Biochemist: The target is a GTP cyclohydrolase 1 type 2 homolog from Bacillota: MKLKNIIDYIEDWAPKSLIDTWDNTGFQIGSEKKDIKSILIALDLDEDILKKAIEDKFDLIITHHPIIFKPLKNIISTNPKEKLILDIIKNDIAVYNAHSNLDLAIGGVNDELAKLLNIKNTINLKEIFKREINGESISYGYGRIGEISETGLEEFIGVIKSSLNIENLILYGSIHKTIRKVAVCGGSGSDFIENAIEGKADLYITADIKYHEAQDAYERGLTLIDVGHFHSEKIILPVIKRYLEKEFKTLSIEVVMQQSLPKKIY

The starting binder is this nanobody: QLQLVESGGGLVQAGGSLRLSCTASGSSDRMGWFRQGPGKEREFVASIWVESGTTYYVDSVKGRFTISRDNAKNTLYLQMNSLKSEDTAVYYCAAAVYRDYRPREHWGKGTRVTVSS

In silico complex, binder last:
Amino acid sequence: MKLKNIIDYIEDWAPKSLIDTWDNTGFQIGSEKKDIKSILIALDLDEDILKKAIEDKFDLIITHHPIIFKPLKNIISTNPKEKLILDIIKNDIAVYNAHSNLDLAIGGVNDELAKLLNIKNTINLKEIFKREINGESISYGYGRIGEISETGLEEFIGVIKSSLNIENLILYGSIHKTIRKVAVCGGSGSDFIENAIEGKADLYITADIKYHEAQDAYERGLTLIDVGHFHSEKIILPVIKRYLEKEFKTLSIEVVMQQSLPKKIY
Amino acid sequence: QLQLVESGGGLVQAGGSLRLSCTASGSSDRMGWFRQGPGKEREFVASIWVESGTTYYVDSVKGRFTISRDNAKNTLYLQMNSLKSEDTAVYYCAAAVYRDYRPREHWGKGTRVTVSS
């Protein structure tokens, strides 16, 4: 199967027009003419992912996070990221990523996150733009806000942990709160705390929340949960696999749902 | 908080030139110009990466507009040549600080450019 056909099919779901102006994403290493038999899907392209791709002879790596996010001045083996790129090229492995376009896409990161947490009647947390499609105005944006069956926060934390398959999360607020309106944003969504407050969310779930961002939200009555960046976005990886398998029956596709983080809690 | 202050807008005849400036109060990874014409959505015009100097332009301005930066003055420029009536817009300076795979955006208040036929 030609790589171009795979990229075109992904971009039917998450078009280039959805890519954030400031983002650098898409096809980053390789040739669109390459024949693809096997695909490795991961959140990030790190040393362990590349090692697996080489050992198991994968033709294409698909990630959510771009390996080249800022322009490179050099490609030198003493820099860890640049060494990864050198090794990728040496092993004739193609690299594609779907980043902000997949965050905004219908059925993308934020829709999947809301679905896994049983959040209903969702709208975009932060609308970015609208498009006219077949006479219908379609809203695209970051995050989702909607309703759950009213419940206690402690009970809902159990739902979050089981649905995202996580052991730990950080709560900023009272565990005794009753919640019904819930906002979510995969990845670093602290920029949308204001949108969650304006939308009157009882709870906002995202990642990478800084101390003073949490303090401001708490003082304004919004409860925050930080589930971790990886866990808030890893949920899209099986969705990518299923989407590709629907069109490309002959591809061998593997998802990595566990990537090591150099993080310990003592 | 990063603050951006634009200047250099004005009235110019078609075929003319203008130079926009934007002074930043702090550092960023990428700066750019966006514009919003009457009744239109804001659109990308040009950007520059601060460290590498790599530039990007929307197709409609390639060959006519040049983005540049004076590192010593922390000032972004947009040299606009061969102006057309469709270039009439409010021009916004923008900057991004890249953190955790999400660009953090900062925007100026804009400067108006009017191109008369």
């Amino acid at each position: 199967m030609k790589l171009k056909n795979i990229i075109d099919y992904i971009e039917d779901w998450a078009p280039k027009s959805l890519i954030d102006t400031w983002d650098n994403t898409g096809f980053q290493i390789g040739s669109e003419k390459k024949d693809i038999k096997s695909i490795l899907i991961a959140l990030d392209l790190d040393e362990d992912i590349l090692k697996k791709a080489i050992e198991d002879k994968f033709d294409l790596i698909i990630t959510h996070h771009p390996i080249i996010f800022k322009p490179l001045k050099n490609i030198i083996s003493t820099n860890p990221k640049e060494k990864l790129i050198l090794d990728i090229i040496k092993n004739d492995i193609a690299v594609y990523n779907a980043h902000s376009n997949l965050d905004l896409a219908i059925g993308g990161v934020n829709d999947e996150l809301a679905k896994l947490l049983n959040i209903k009647n969702t709208i975009n947390l932060k609308e970015i733009f609208k498009r006219e499609i077949n006479g219908e105005s379609i809203s695209y944006g970051y995050g989702r806000i909607g309703e759950i069956s009213e419940t206690g926060l402690e009970e809902f934390i159990g739902v979050i942990k089981s649905s995202l398959n996580i052991e730990n999360l950080i709560l900023y607020g009272s565990i005794h709160k009753t919640i019904r309106k819930v906002a979510v944003c995969g990845g670093s969504g602290s920029d949308f705390i204001e949108n969650a407050i304006e939308g009157k969310a009882d709870l906002y779930i995202t990642a990478d929340i800084k101390y003073h961002e949490a303090q401001d939200a708490y003082e304004r009555g919004l409860t925050l949960i930080d589930v971790g960046h990886f866990h808030s976005e890893k949920i899209i990886l099986p969705v990518i696999k299923r989407y590709l398998e629907k069109e490309f029956k002959t591809l061998s596709i593997e998802v990595v749902m566990q990537q090591s983080l150099p993080k310990k809690i003592y | 908080q990063l603050q951006l202050v634009e200047s250099g807008g004005g009235l110019v005849q078609a075929g003319g030139s203008l130079r926009l400036s934007c002074t930043a109060s702090g550092s960023s990874d990428r700066m750019g110009w966006f514009r919003q014409g009457p009744g239109k959505e804001r659109e990308f015009v040009a950007s520059i990466w601060v460290e590498s100097g790599t530039t990007y332009y929307v197709d409609s301005v390639k060959g006519r507009f040049t983005i540049s930066r004076d590192n010593a003055k922390n000032t972004l420029y947009l040299q606009m040549n061969s102006l057309k009536s469709e270039d009439t817009a409010v021009y916004y300076c923008a900057a991004a600080v890249y953190r955790d795979y999400r660009p953090r955006e900062h925007w100026g208040k804009g400067t108006r450019v009017t191109v008369s036929s």

How does it sit?

Structural biologist: Numbering each chain sequentially, binder residues R30, F34, A94, A96, Y98, P103 and E105 surround W22 on a target loop. The binder's Y101 lies against target H65, P66 and F69, and its W49 against target K70 and P71. These structures and all the outcomes are computed predictions, untested by experiment.

Biochemist: The binder's A96 rests on target W22, which its A95 only grazes. Is A95M+A96Y an upgrade?

Structural biologist: No, a predicted downgrade. The tyrosine still meets W22, but the methionine finds no steady partner, and binder R30, F34 and A94 stop packing against W22. The added bulk probably crowds them out.

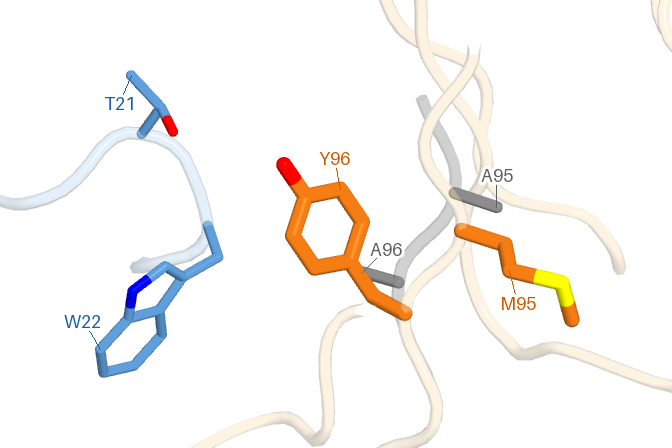
A95M+A96Y beside target T21 and W22, with old side chains gray, new ones orange and target residues blue. These views use one predicted model apiece and draw its polar contacts as dashes; the discussion ignores those that don't recur across predictions.

Biochemist: Binder D29 forms a salt bridge with target K70, while binder D100 lies against target D208. Tell me if D29I+D100P compromises binding.

Structural biologist: Yes, predicted binding is severely compromised. No reliable pose emerges, so I can't separate losing the salt bridge from constraining the loop with proline.

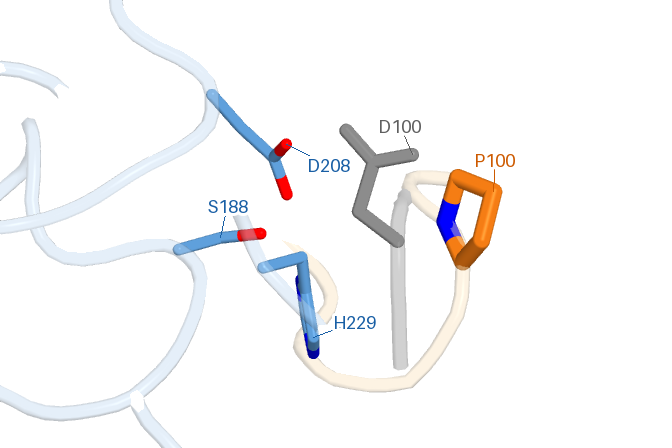
D100P with target S188, D208 and H229.

Biochemist: Binder R102 touches target S188 and F192 and hydrogen-bonds to the S188 backbone. So if I introduce R102N, does binding go down?

Structural biologist: No, it is predicted to hold steady. Asparagine also touches and hydrogen-bonds to S188, which may be enough here. The starting sequence remains the working design.

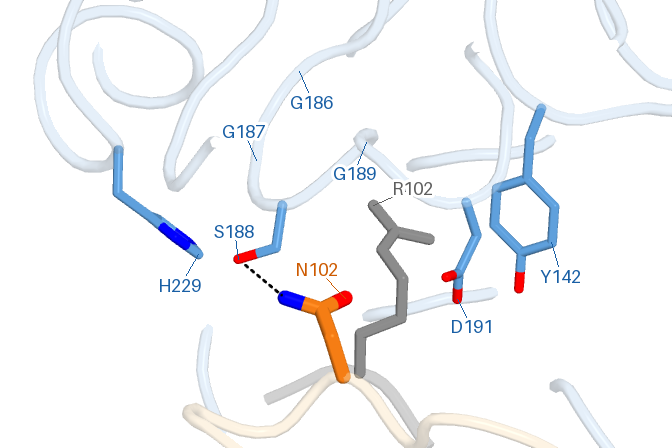
R102N with target Y142, S188 and D191.

Biochemist: Back at the alanine facing target W22, is A96F alone an upgrade?

Structural biologist: No, a computed downgrade. Phenylalanine contacts W22, but binder A94 loses that contact, as it does with tyrosine at 96. An aromatic ring seems too large for this spot.

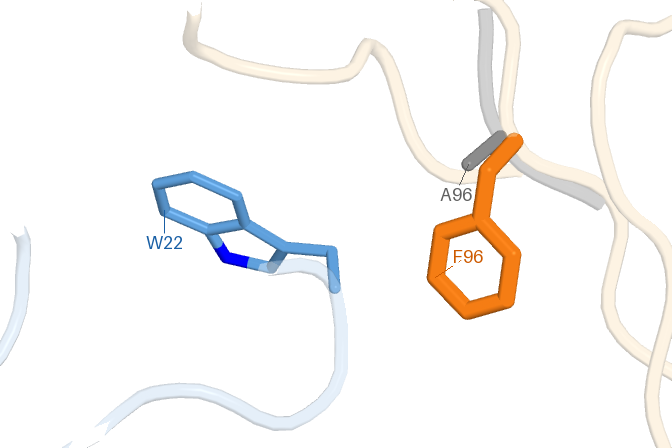
A96F beside target W22.

Biochemist: Binder D100 sits near the like charge of target D208, and binder R104 forms a salt bridge with target D191. Tell me if D100N+R104S compromises binding.

Structural biologist: It doesn't; it greatly strengthens predicted binding, and this becomes the working design. The asparagine hydrogen-bonds to target S188 and D208, while the serine hardly reaches D191. Trading repulsion for hydrogen bonds is a plausible reason, though neither mutation is tried alone.

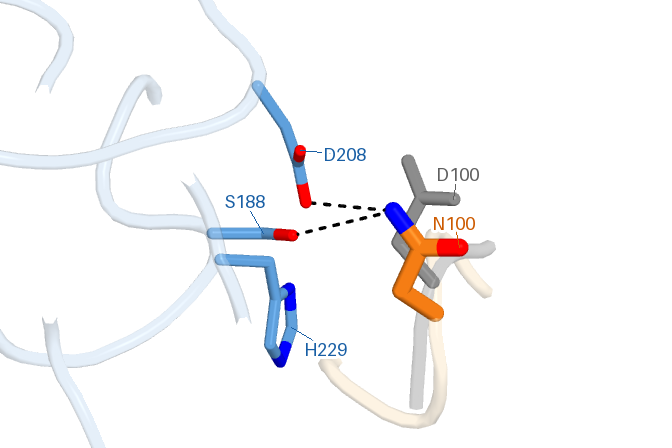
D100N with target S188, D208 and H229.

Biochemist: Binder E51 just brushes target K70, as the new S104 does target D191. If I introduce E51R+S104G, does binding go down?

Structural biologist: Yes, it is expected to drop sharply. The arginine has no stable partner and the glycine still skims D191, so the contacts don't explain the loss.

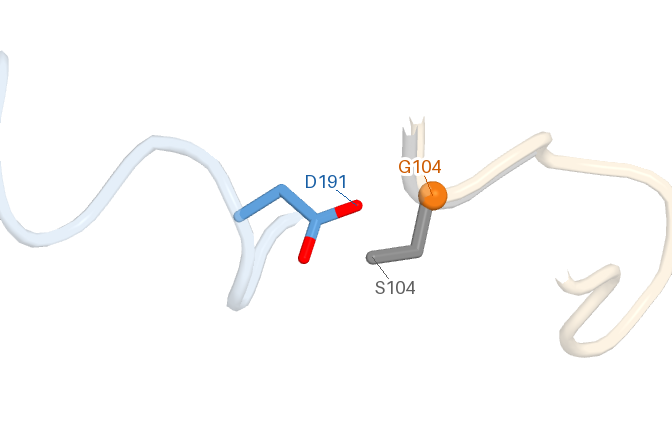
S104G beside target D191.

Biochemist: Binder Y101 now nestles against target H65, F69 and H99, with the serine at 104 still just reaching target D191. Is Y101T+S104Y an upgrade?

Structural biologist: No, a large predicted downgrade, with no dependable binding arrangement. Threonine may be too small to replace the ring, or the added tyrosine may not fit.

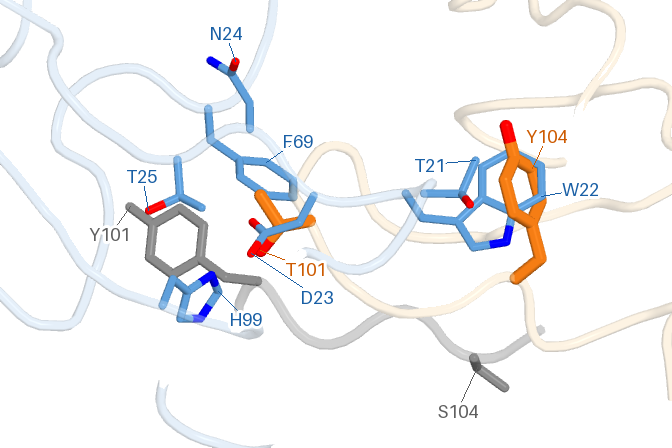
Y101T+S104Y laid onto the earlier design's pose, with target W22, F69 and H99.

Biochemist: Another candidate changes that same tyrosine along with binder R30, which lies against target W22 and hydrogen-bonds to its backbone. Tell me if R30E+Y101H compromises binding.

Structural biologist: Yes, modelled binding is badly compromised, and the pose is uncertain. Glutamate could be repelled by target D20 and D23, and histidine offers less packing surface, but either mutation could be responsible.

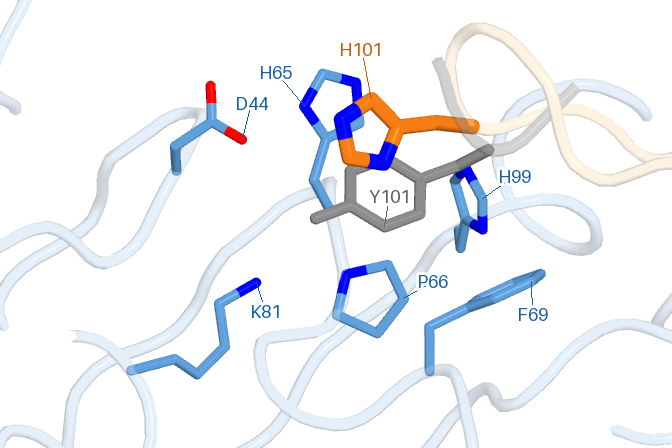
Y101H with target H65, P66, F69 and H99.

Biochemist: Binder A96 touches target W22, and binder N100 hydrogen-bonds to target S188 and D208. So if I introduce A96V+N100G, does binding go down?

Structural biologist: No, it goes up in the prediction, and both mutations join the working design. Valine keeps the W22 contact, glycine makes no lasting contact, and binder Y101 regains target P66. Valine may fill space without an aromatic ring's crowding, while glycine may relax the loop and keeps negative charge away from D208. Their separate contributions are unknown.

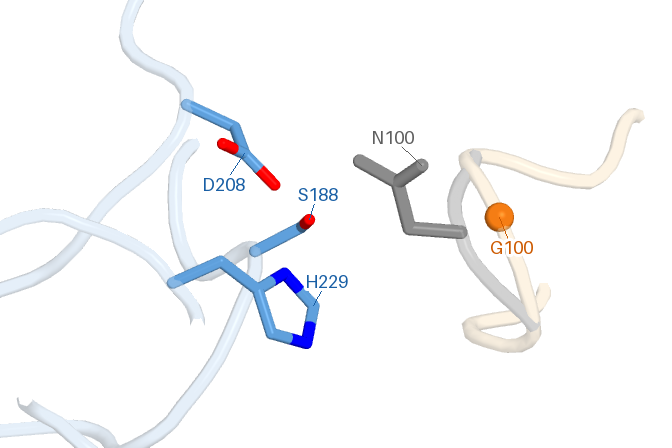
N100G with target S188, D208 and H229.

Biochemist: Binder Y98 touches target W22 and F69 and hydrogen-bonds to the W22 backbone. Is Y98L an upgrade?

Structural biologist: No, a major computed downgrade. Leucine keeps F69 but loses both interactions with W22. Being hydrophobic is apparently insufficient without tyrosine's reach and hydroxyl group.

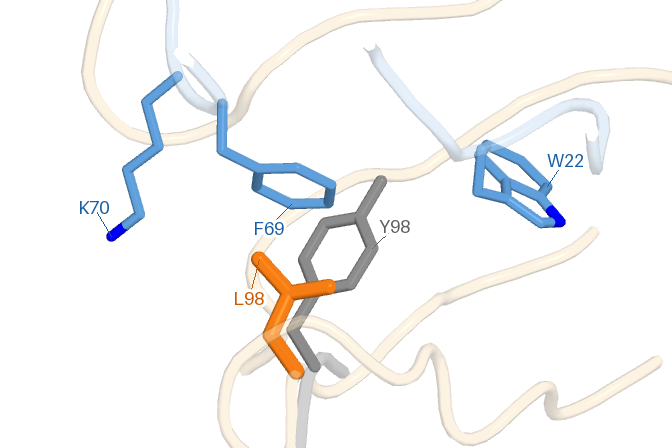
Y98L with target W22, F69 and K70.

Biochemist: Binder W49 covers target F69, K70 and P71, while binder Y98 spans target W22 and F69. Tell me if W49L+Y98W compromises binding.

Structural biologist: Yes, predicted binding suffers greatly, and the binder can't be placed with confidence. Leucine would cover less surface and tryptophan lacks tyrosine's hydroxyl, so both are suspects.

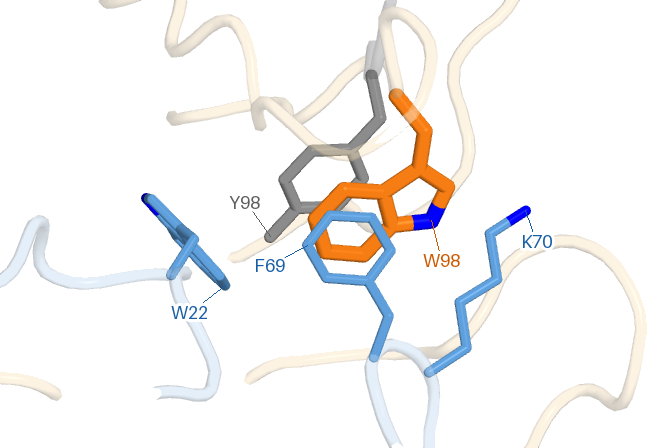
Y98W with target W22, F69 and K70.

Biochemist: Binder R30 holds target W22, and binder Y56 only skims target P71. If I introduce R30G+Y56L, does binding go down?

Structural biologist: Yes, it drops steeply in the model. Glycine scarcely reaches W22, and leucine has no steady contact. Binder W49 trades target F69 and K70 for W22, which binder A94 loses. Removing the arginine may unsettle this cluster, although Y56L could contribute.

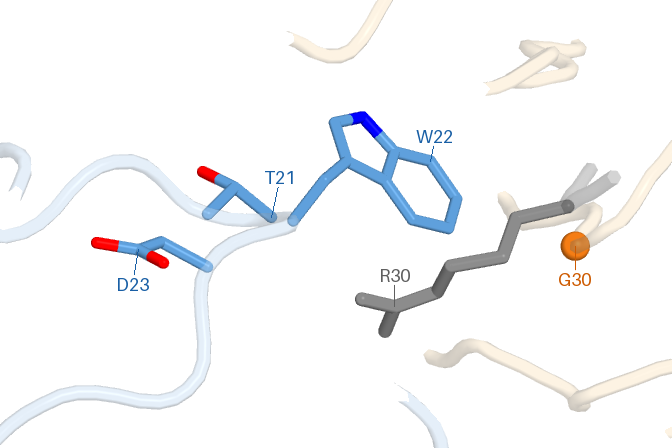
R30G with target T21, W22 and D23.

Biochemist: Binder Y98 and P103 both lean on target W22. Is Y98L+P103K an upgrade?

Structural biologist: No, a large predicted downgrade. Lysine forms a salt bridge with target D20, but neither new side chain packs against W22. Y98L is already very costly alone, so we learn only that lysine doesn't rescue it.

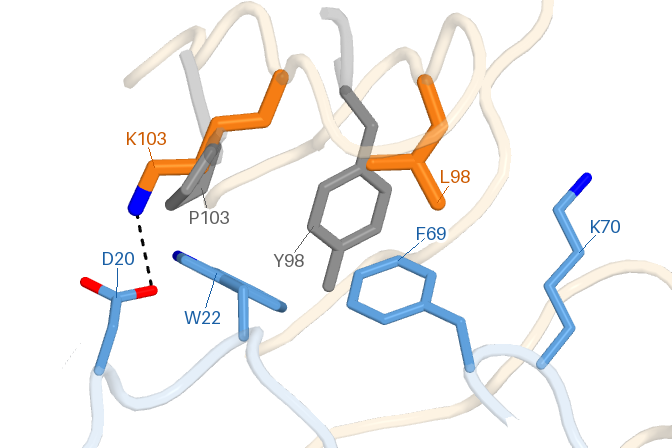
Y98L+P103K with target D20, W22, F69 and K70.

Biochemist: Binder T54 rests against target P71, and binder R30 still grips target W22. Tell me if R30F+T54I compromises binding.

Structural biologist: Yes, computed binding is heavily compromised, leaving no trustworthy pose. Phenylalanine lacks arginine's charge and hydrogen bonding, which may matter beside this acidic loop, but the isoleucine could also be at fault.

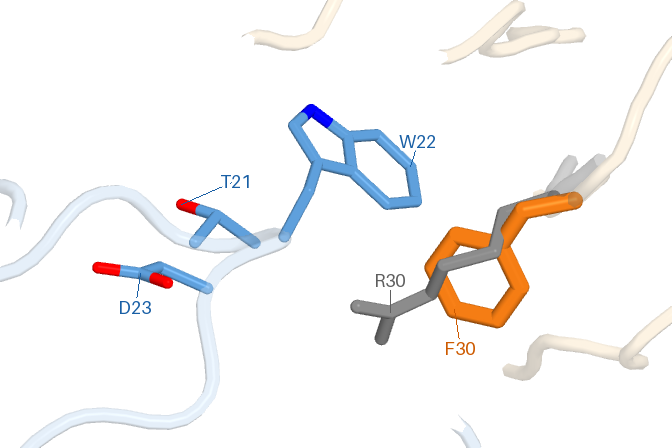
R30F with target T21, W22 and D23.

Biochemist: Binder P103 sits against target W22. So if I introduce P103W, does binding go down?

Structural biologist: No, it is predicted to go up, and this becomes the working design. Tryptophan keeps W22 and also reaches target D20, D23 and F69. Its broad ring probably outweighs the losses elsewhere, which include binder R30's hydrogen bond to W22 and binder W49's contact with F69.

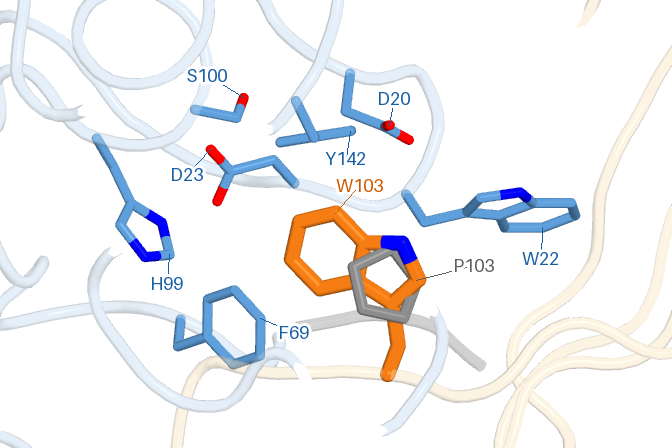
P103W with target D20, W22, D23 and F69.

Biochemist: Which candidate is best overall?

Structural biologist: That one, carrying A96V+D100G+P103W+R104S, is predicted to bind far better than the start: QLQLVESGGGLVQAGGSLRLSCTASGSSDRMGWFRQGPGKEREFVASIWVESGTTYYVDSVKGRFTISRDNAKNTLYLQMNSLKSEDTAVYYCAAVVYRGYRWSEHWGKGTRVTVSS

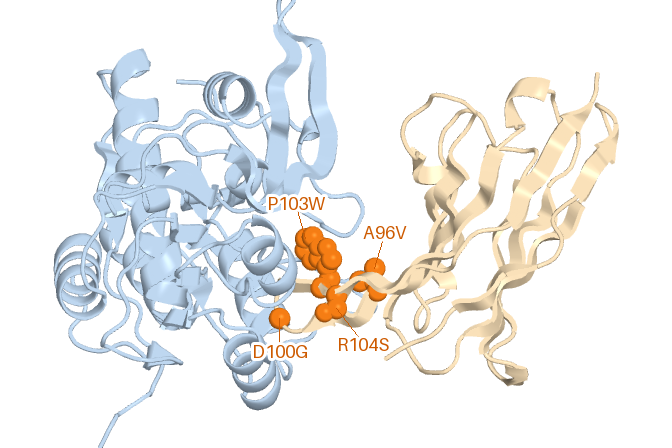
The final complex, with the target pale blue, the binder pale orange and side chains that differ from the start as orange spheres.

Biochemist: What does this target want from a binder?

Structural biologist: The predictions favor a snug enclosure of target W22 that extends to F69. On the binder, that means tryptophan at 103, tyrosine at 98 and a modest side chain such as valine at 96. They also favor keeping R30, W49 and Y101, though those are changed only in pairs. Paired mutations likewise support an uncharged glycine or asparagine at 100, near target D208, and serine at 104, which ends up hydrogen-bonded to target D191. Position 102 accepts arginine or asparagine as a partner for target S188.

The predictions argue against aromatic bulk at 96, leucine at 98 and, less directly, an acid or proline at 100.